Side-chain replacements in a nanobody against a Nocardia ESAT-6-like protein

Our target is an ESAT-6-like protein from Nocardia: MAEGSLQADPAALRQAATDLRGHHFRLHEALSAIRAEHENLAQLWTGPAADHASAVWEELRPRLGQHIDKISEFATSLTTTANTLTEQDDQNADTVTSTTSSLDLP

Our starting binder is this nanobody, numbered sequentially along its chain: QVQLQESGGGLVQAGGSLRLSCAVSGITFDINNMYWYRQAPGKQRELVAIIEWVGETVYADSAKGRFTISRDNTKNTVYLQMDNLKPEDTAVYYCNAYFGGEFYWGQGTQVTVSS

Computed backbone of the complex, before any changes:
Amino acid sequence: MAEGSLQADPAALRQAATDLRGHHFRLHEALSAIRAEHENLAQLWTGPAADHASAVWEELRPRLGQHIDKISEFATSLTTTANTLTEQDDQNADTVTSTTSSLDLP
Amino acid sequence: QVQLQESGGGLVQAGGSLRLSCAVSGITFDINNMYWYRQAPGKQRELVAIIEWVGETVYADSAKGRFTISRDNTKNTVYLQMDNLKPEDTAVYYCNAYFGGEFYWGQGTQVTVSS
Repeated sequence: MAEGSLQADPAALRQAATDLRGHHFRLHEALSAIRAEHENLAQLWTGPAADHASAVWEELRPRLGQHIDKISEFATSLTTTANTLTEQDDQNADTVTSTTSSLDLP
Repeated sequence: QVQLQESGGGLVQAGGSLRLSCAVSGITFDINNMYWYRQAPGKQRELVAIIEWVGETVYADSAKGRFTISRDNTKNTVYLQMDNLKPEDTAVYYCNAYFGGEFYWGQGTQVTVSS
């Protein structure tokens, strides 16, 4: 699928990957902080309602982690794409140079 | 069975260095991100560093420039090199992985930095 100004700029892709990795880190920090608050409340709040809330949290927490980690996977995909495009550009330039040299002026 | 086992903690003077290790088994280590967390007494567990399976790293502001996370895929081991240690680095350090829909933690290793 062709996108307008997305003409495969490896530097922009690498910057986007860096930004996504920063967001990934901060989201894990936030998840850790939320878990800590839940654990503090669970120590102070007991009973059937508290048990239910803890069970819901324990089911949700790994799913949140999974979704947050998809951002890391996306960042890796952008980096991989940027590296591939850089290698293709270098190989194309080398091929043109080699072909020109092989054709030496008569 | 997934197992994470930290080692390398101890008592060190401020300004000193320690290298933590985390041996990992039971996961496809080569394709998993690895994490170091720490928890100081009376504080929340906080993320210190990430190393992706592709080798990219991200650090907490408090760790940048002093800590280095690395991995050895041939030994299924992740490391945290900690330099210029400060008393506020005193904590239990935990290795962490997300695999198969679950978070896995080691038992932790105590790092104590004396002034």

Every structure and outcome I describe is a computed prediction, not an experimental measurement.

Under W53H and V58L, our first candidate, predicted affinity moves downward. In the starting design, our reference for now, Trp53 of CDR2 grazes target Thr76, and nearby Val58 rests against target Arg21 and Phe25. The candidate has no reliable bound structure, so contacts cannot explain the loss. We keep the reference.

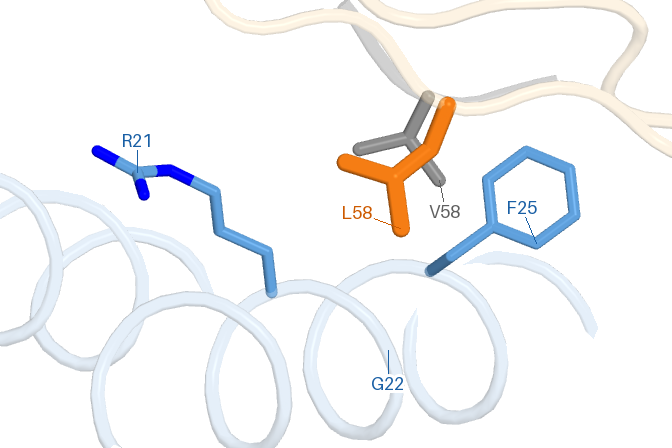
V58L beside target Arg21, Gly22 and Phe25, with the old side chain gray, the new one orange and target residues blue. These views use one predicted model apiece and draw its polar contacts as dashes; only those that persist from model to model count as bonds in the text.

It seems that the variant with Y35L and V54I binds far more strongly than the reference, as modelled. In CDR1, Leu35 keeps the tyrosine's contact with target His28 but gives up its hydrogen bond to Asp69. In CDR2, Ile54 reaches target Thr79 as well as Thr76. Its extra carbon may cover that helix better, though I cannot credit either replacement alone. Both go into the new reference.

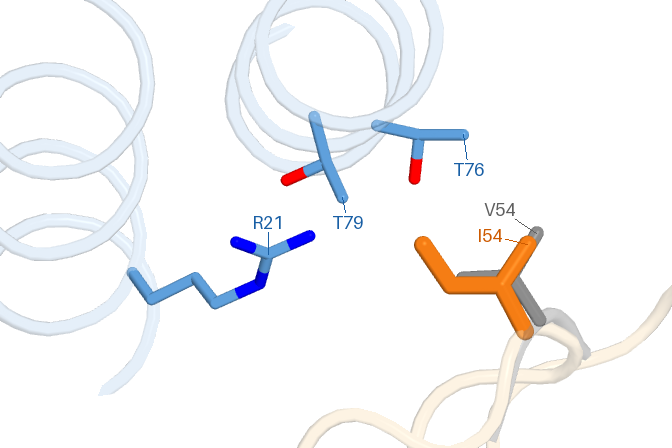
V54I with target Arg21, Thr76 and Thr79.

I'd call G101N with E102L, both in CDR3, a heavy loser for predicted binding. Binder Gly101 sits lightly against target Pro62, and binder Glu102 forms a salt bridge with target Arg61. Leucine cannot pair with that charge, and losing glycine may restrict the loop, but no dependable structure emerges to check either idea. We keep neither.

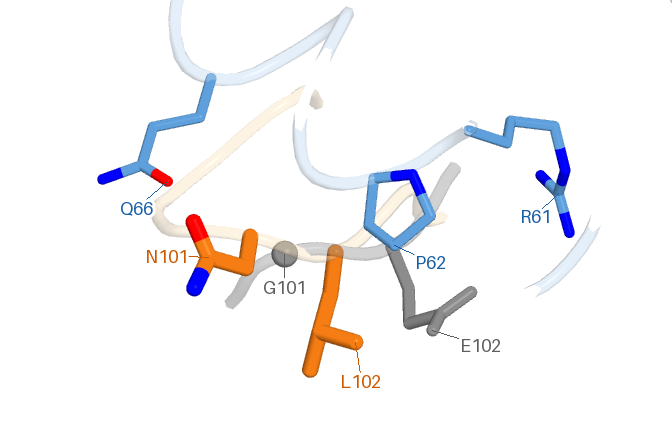
G101N and E102L near target Arg61, Pro62 and Gln66.

Looking at I50Q, W53N and E102A, the computed binding verdict is strongly unfavorable. Ile50 in CDR2 lies against target His24 and Phe25, rings that probably suit a hydrocarbon better than a polar amide. The candidate also gives up the tryptophan near target Thr76 and the charge facing Arg61. Its placement is uncertain, as is the blame, and the reference stands.

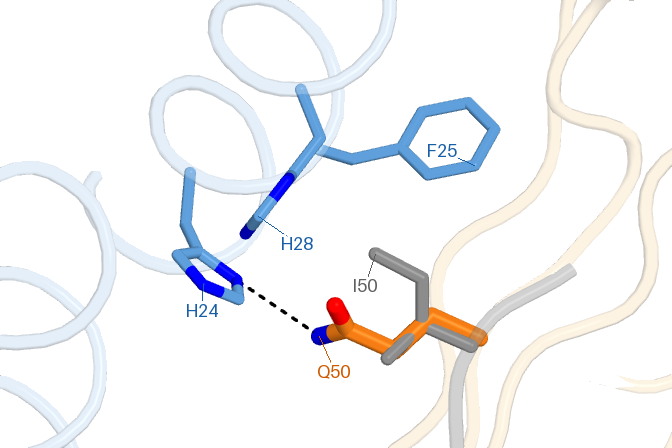
I50Q with target His24, Phe25 and His28.

The binder with E52D underperforms the reference in predicted affinity. This CDR2 acid keeps its salt bridge to target Arg21 and its hydrogen bond to Thr76, but, being one carbon shorter, it no longer nestles against the arginine. That may be the cost in this setting, and we stay with the reference.

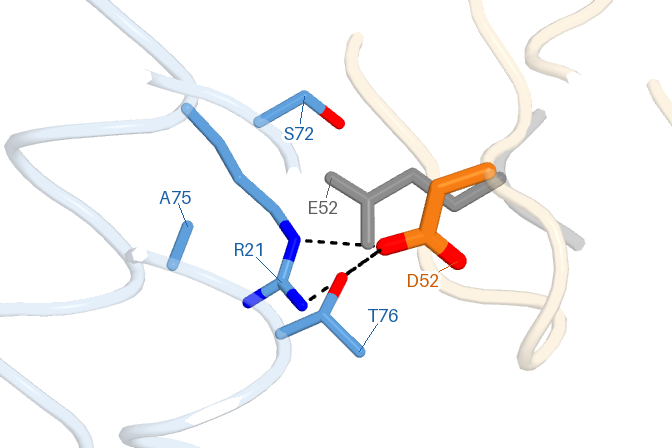
E52D among target Arg21, Ser72, Ala75 and Thr76.

Judged against the reference, the variant with I50L, Y98V and E102D has a looser predicted hold. Binder Leu50 still meets target His24 and Phe25, and binder Asp102 still pairs with target Arg61. The conspicuous change is at Tyr98 in CDR3, which lies along target Gly65, Gln66 and Asp69 and hydrogen-bonds to the backbone of Pro62 and Gln66. Valine merely brushes target His28 and Asp69. I suspect the missing ring, although it is not tested alone. All three are dropped.

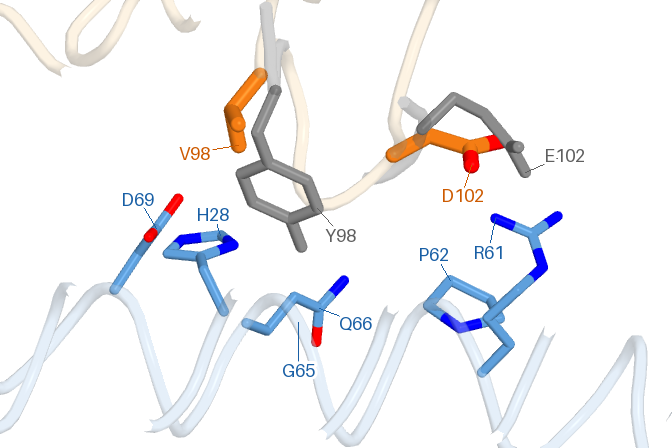
Y98V and E102D with target His28, Arg61, Pro62, Gly65, Gln66 and Asp69.

Under E52W, E102W and F103E, modelled affinity moves sharply downward. Binder Trp52 spreads over target Arg21, His24, Ser72 and Ala75, but loses the salt bridge to Arg21 and the hydrogen bond to Thr76. In CDR3, Trp102 and Glu103 find no lasting partners, where glutamate paired with target Arg61 and phenylalanine met Leu31 and Gly65. Bulk seems a poor substitute for matched chemistry, and we leave this candidate behind.

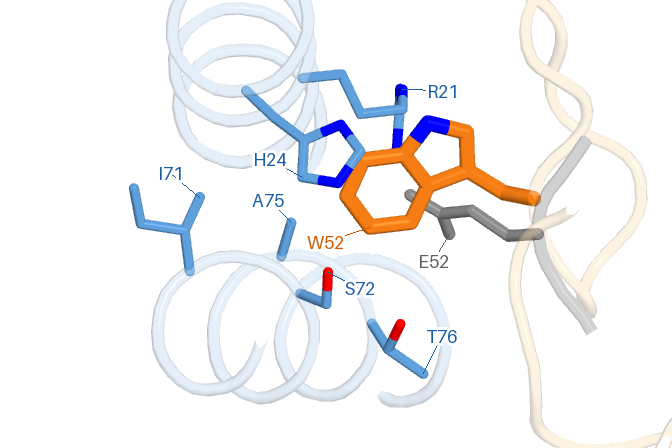
E52W among target Arg21, His24, Ile71, Ser72, Ala75 and Thr76.

The N33H variant, it seems from the prediction, binds far less strongly than the reference. Asn33 in CDR1 hydrogen-bonds to target Ser72. A histidine ring may not fit where that small amide does, though the candidate cannot be placed well enough to tell. Asn33 stays.

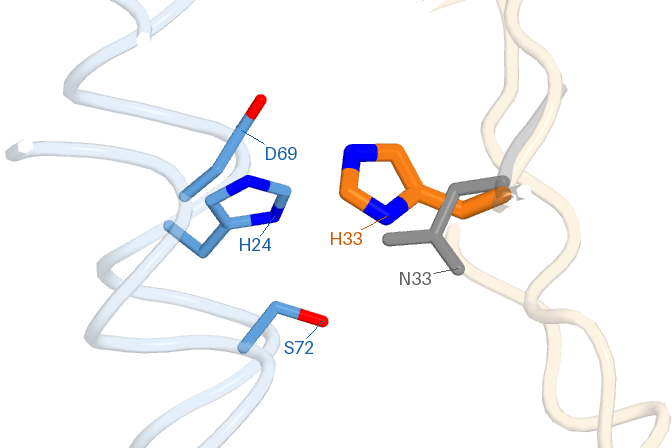
N33H near target His24, Asp69 and Ser72.

I'd call W53K a winner for predicted binding. The tryptophan only skims target Thr76, and the lysine has no consistent partner here. Elsewhere, binder Asn33 gains contact with target His24 and a hydrogen bond to Asp69, while binder Ala60 leaves target Phe25. Perhaps a flexible, charged residue lets the neighboring loops settle, but its own contacts do not explain the gain. This becomes the reference.

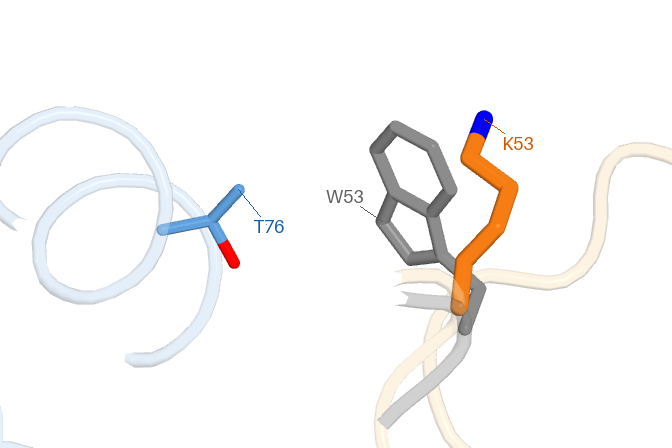
W53K beside target Thr76.

Looking at L35Y, E52D and G101A, the predicted binding verdict is favorable. Where leucine met target His28, the restored Tyr35 also leans on His24 and hydrogen-bonds to it. Binder Ala101 sits more fully against target Pro62 than glycine did, with a backbone hydrogen bond to Arg61. Binder Asp52 keeps the polar links to target Arg21 and Thr76. The framework joins in, with Tyr37 meeting target His28 and Glu29, and Leu47 gaining a backbone hydrogen bond to that glutamate.

Remember that E52D alone was a loss, and Tyr35 was removed in an earlier gain. Their effects may depend on context, or their companions may outweigh them. All three enter the reference.

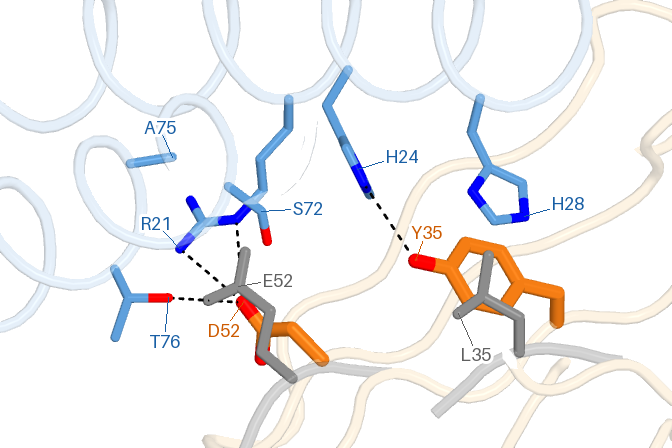
E52D and L35Y with target Arg21, His24, His28, Ser72, Ala75 and Thr76.

The binder with I54W and Y98R falls far short of the reference in computed affinity. Binder Trp54 keeps target Thr76 but trades Thr79 for Glu73. Binder Arg98 forms a salt bridge with target Asp69, yet abandons the tyrosine's contacts with His28, Leu31 and Gly65. The whole nanobody shifts, suggesting that a new charge pair cannot make up for a disturbed fit. Neither is kept.

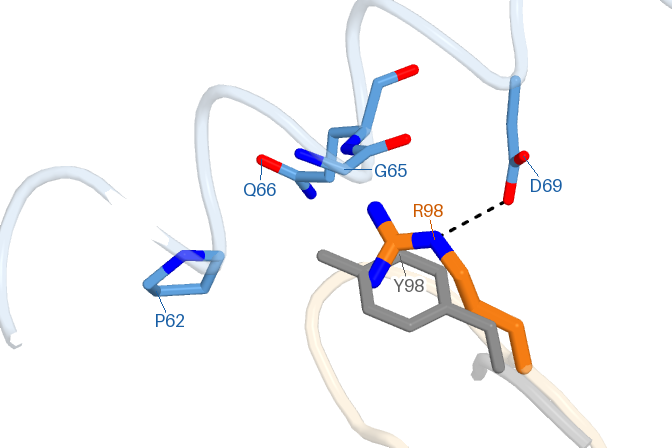
Y98R near target Pro62, Gly65, Gln66 and Asp69, with the old binder laid onto the new pose.

Judged against the reference, the candidate with N33I, V58L and Y59F has a much looser modelled hold. Binder Ile33 touches target His24 and Asp69 but cannot make the hydrogen bond to Ser72. In CDR2, Leu58 still meets target Arg21 and Phe25, and Phe59 remains marginal. Framework Tyr37 also loses target His28 and Glu29. Given N33H, I suspect position 33, though V58L has appeared in a loss too. The reference stands.

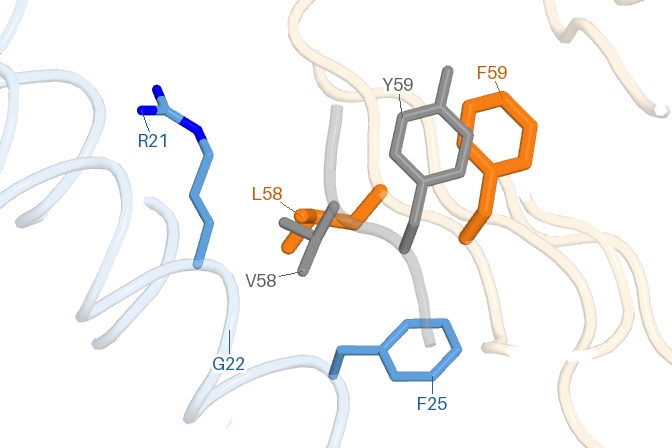
V58L and Y59F beside target Arg21, Gly22 and Phe25.

Under F103K, expected affinity drops steeply. In the current reference, Phe103 of CDR3 lies against target His28, Leu31, Ser32 and Arg35. Lysine leaves that patch and only grazes target Arg61, while binder Tyr37 loses target His28 and Glu29. A slender, positive side chain probably cannot stand in for a broad ring, particularly near two arginines. We keep the phenylalanine.

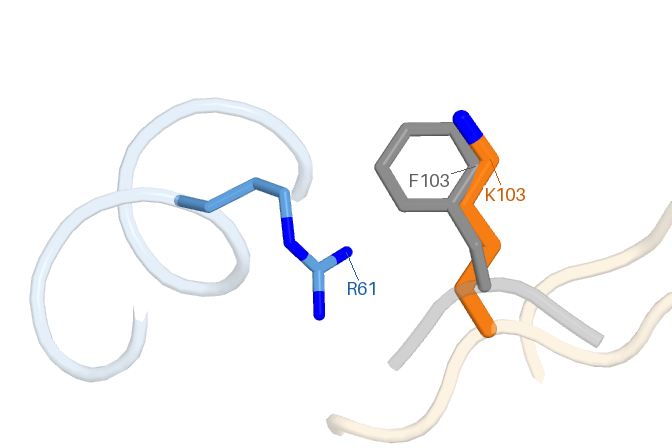
F103K near target Arg61, with the old binder laid onto the new pose.

It seems that the variant with N33L and E56Y binds far less strongly than the reference, as computed. Tyr56 in CDR2 contacts target Arg21 and Thr79, just as glutamate did. Binder Leu33 rests against target His24 and Ser72, again without the hydrogen bond, and binder Glu102 loses a salt bridge to target Arg35. Touching that serine is probably no substitute for bonding to it. We discard both replacements.

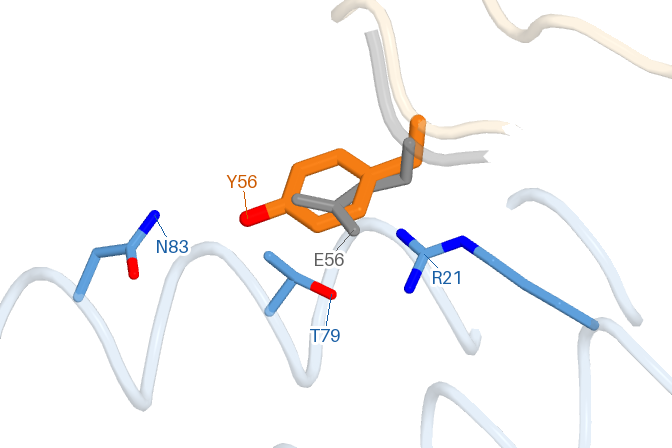
E56Y with target Arg21, Thr79 and Asn83.

I'd call Y59S with F103Y a loser for predicted binding. Binder position 59 hardly reaches target Phe25 with either side chain. Binder Tyr103, however, settles against target Arg61 and gives up the phenylalanine's patch around His28 and Leu31. The added hydroxyl may fit poorly there, though I cannot separate the two replacements. Neither goes forward.

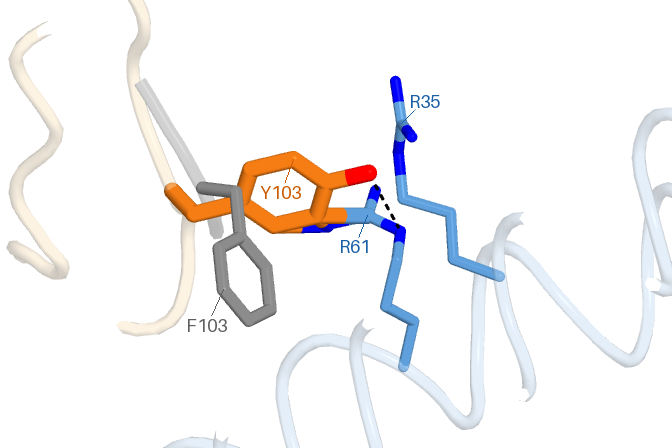
F103Y with target Arg35 and Arg61, with the old binder laid onto the new pose.

Looking at Y35S and K53S, the modelled binding verdict is unfavorable. Binder Ser35 appears too short to reach target His24 and His28 as tyrosine does. Binder Lys53 has a salt bridge to target Glu73 in this reference, whereas Ser53 just brushes target Thr76. Framework Tyr37 also loses target His28, Glu29 and Ser32. Either replacement could contribute, and we keep neither.

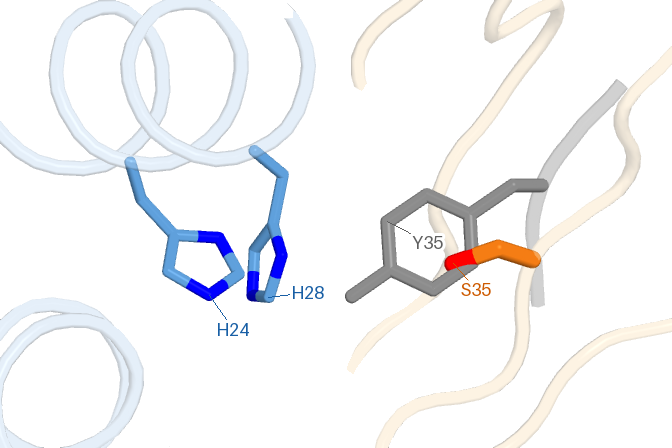
Y35S with target His24 and His28.

Our best design overall therefore differs from the start by E52D, W53K, V54I and G101A. It is predicted to bind far better than the starting nanobody, with a confidently modelled interface.

Here is its sequence: QVQLQESGGGLVQAGGSLRLSCAVSGITFDINNMYWYRQAPGKQRELVAIIDKIGETVYADSAKGRFTISRDNTKNTVYLQMDNLKPEDTAVYYCNAYFGAEFYWGQGTQVTVSS

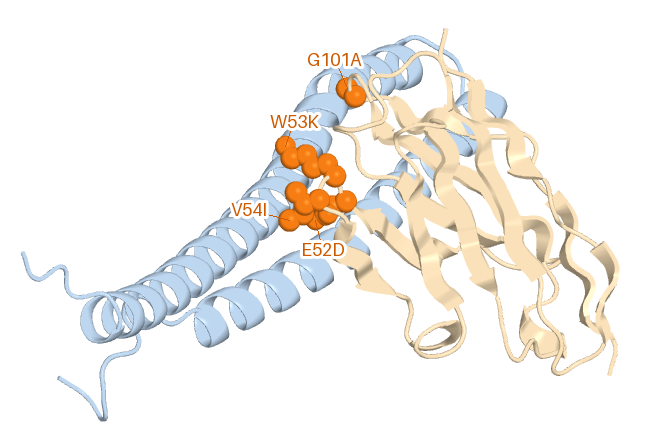
The whole final complex, with the target pale blue, the binder pale orange and the side chains that differ from the start as orange spheres.

So what does this target want from a binder? The predictions favor rings around target His28, with tyrosine at binder position 98 and phenylalanine at 103, supported by framework Tyr37. Binder position 35 appears in gains as either tyrosine or leucine. Moderate hydrophobic side chains at binder positions 47, 50 and 58 cover target Phe25, and isoleucine at 54 spans target Thr76 and Thr79.

Among polar partners, the predictions favor asparagine at binder position 33 for target Ser72, an acid at 52 for target Arg21, and glutamate at 102 for target Arg35 and Arg61. They prefer lysine to tryptophan at 53, near target Glu73, and a small residue at 101, beside target Pro62.

They argue most directly against histidine at binder position 33 and lysine at 103, each tried alone. With less certainty, since these replacements come in combinations, they also discourage hydrophobic residues at 33, removing the acids at 52 and 102, a bulky ring at 54, and giving up the ring at 98.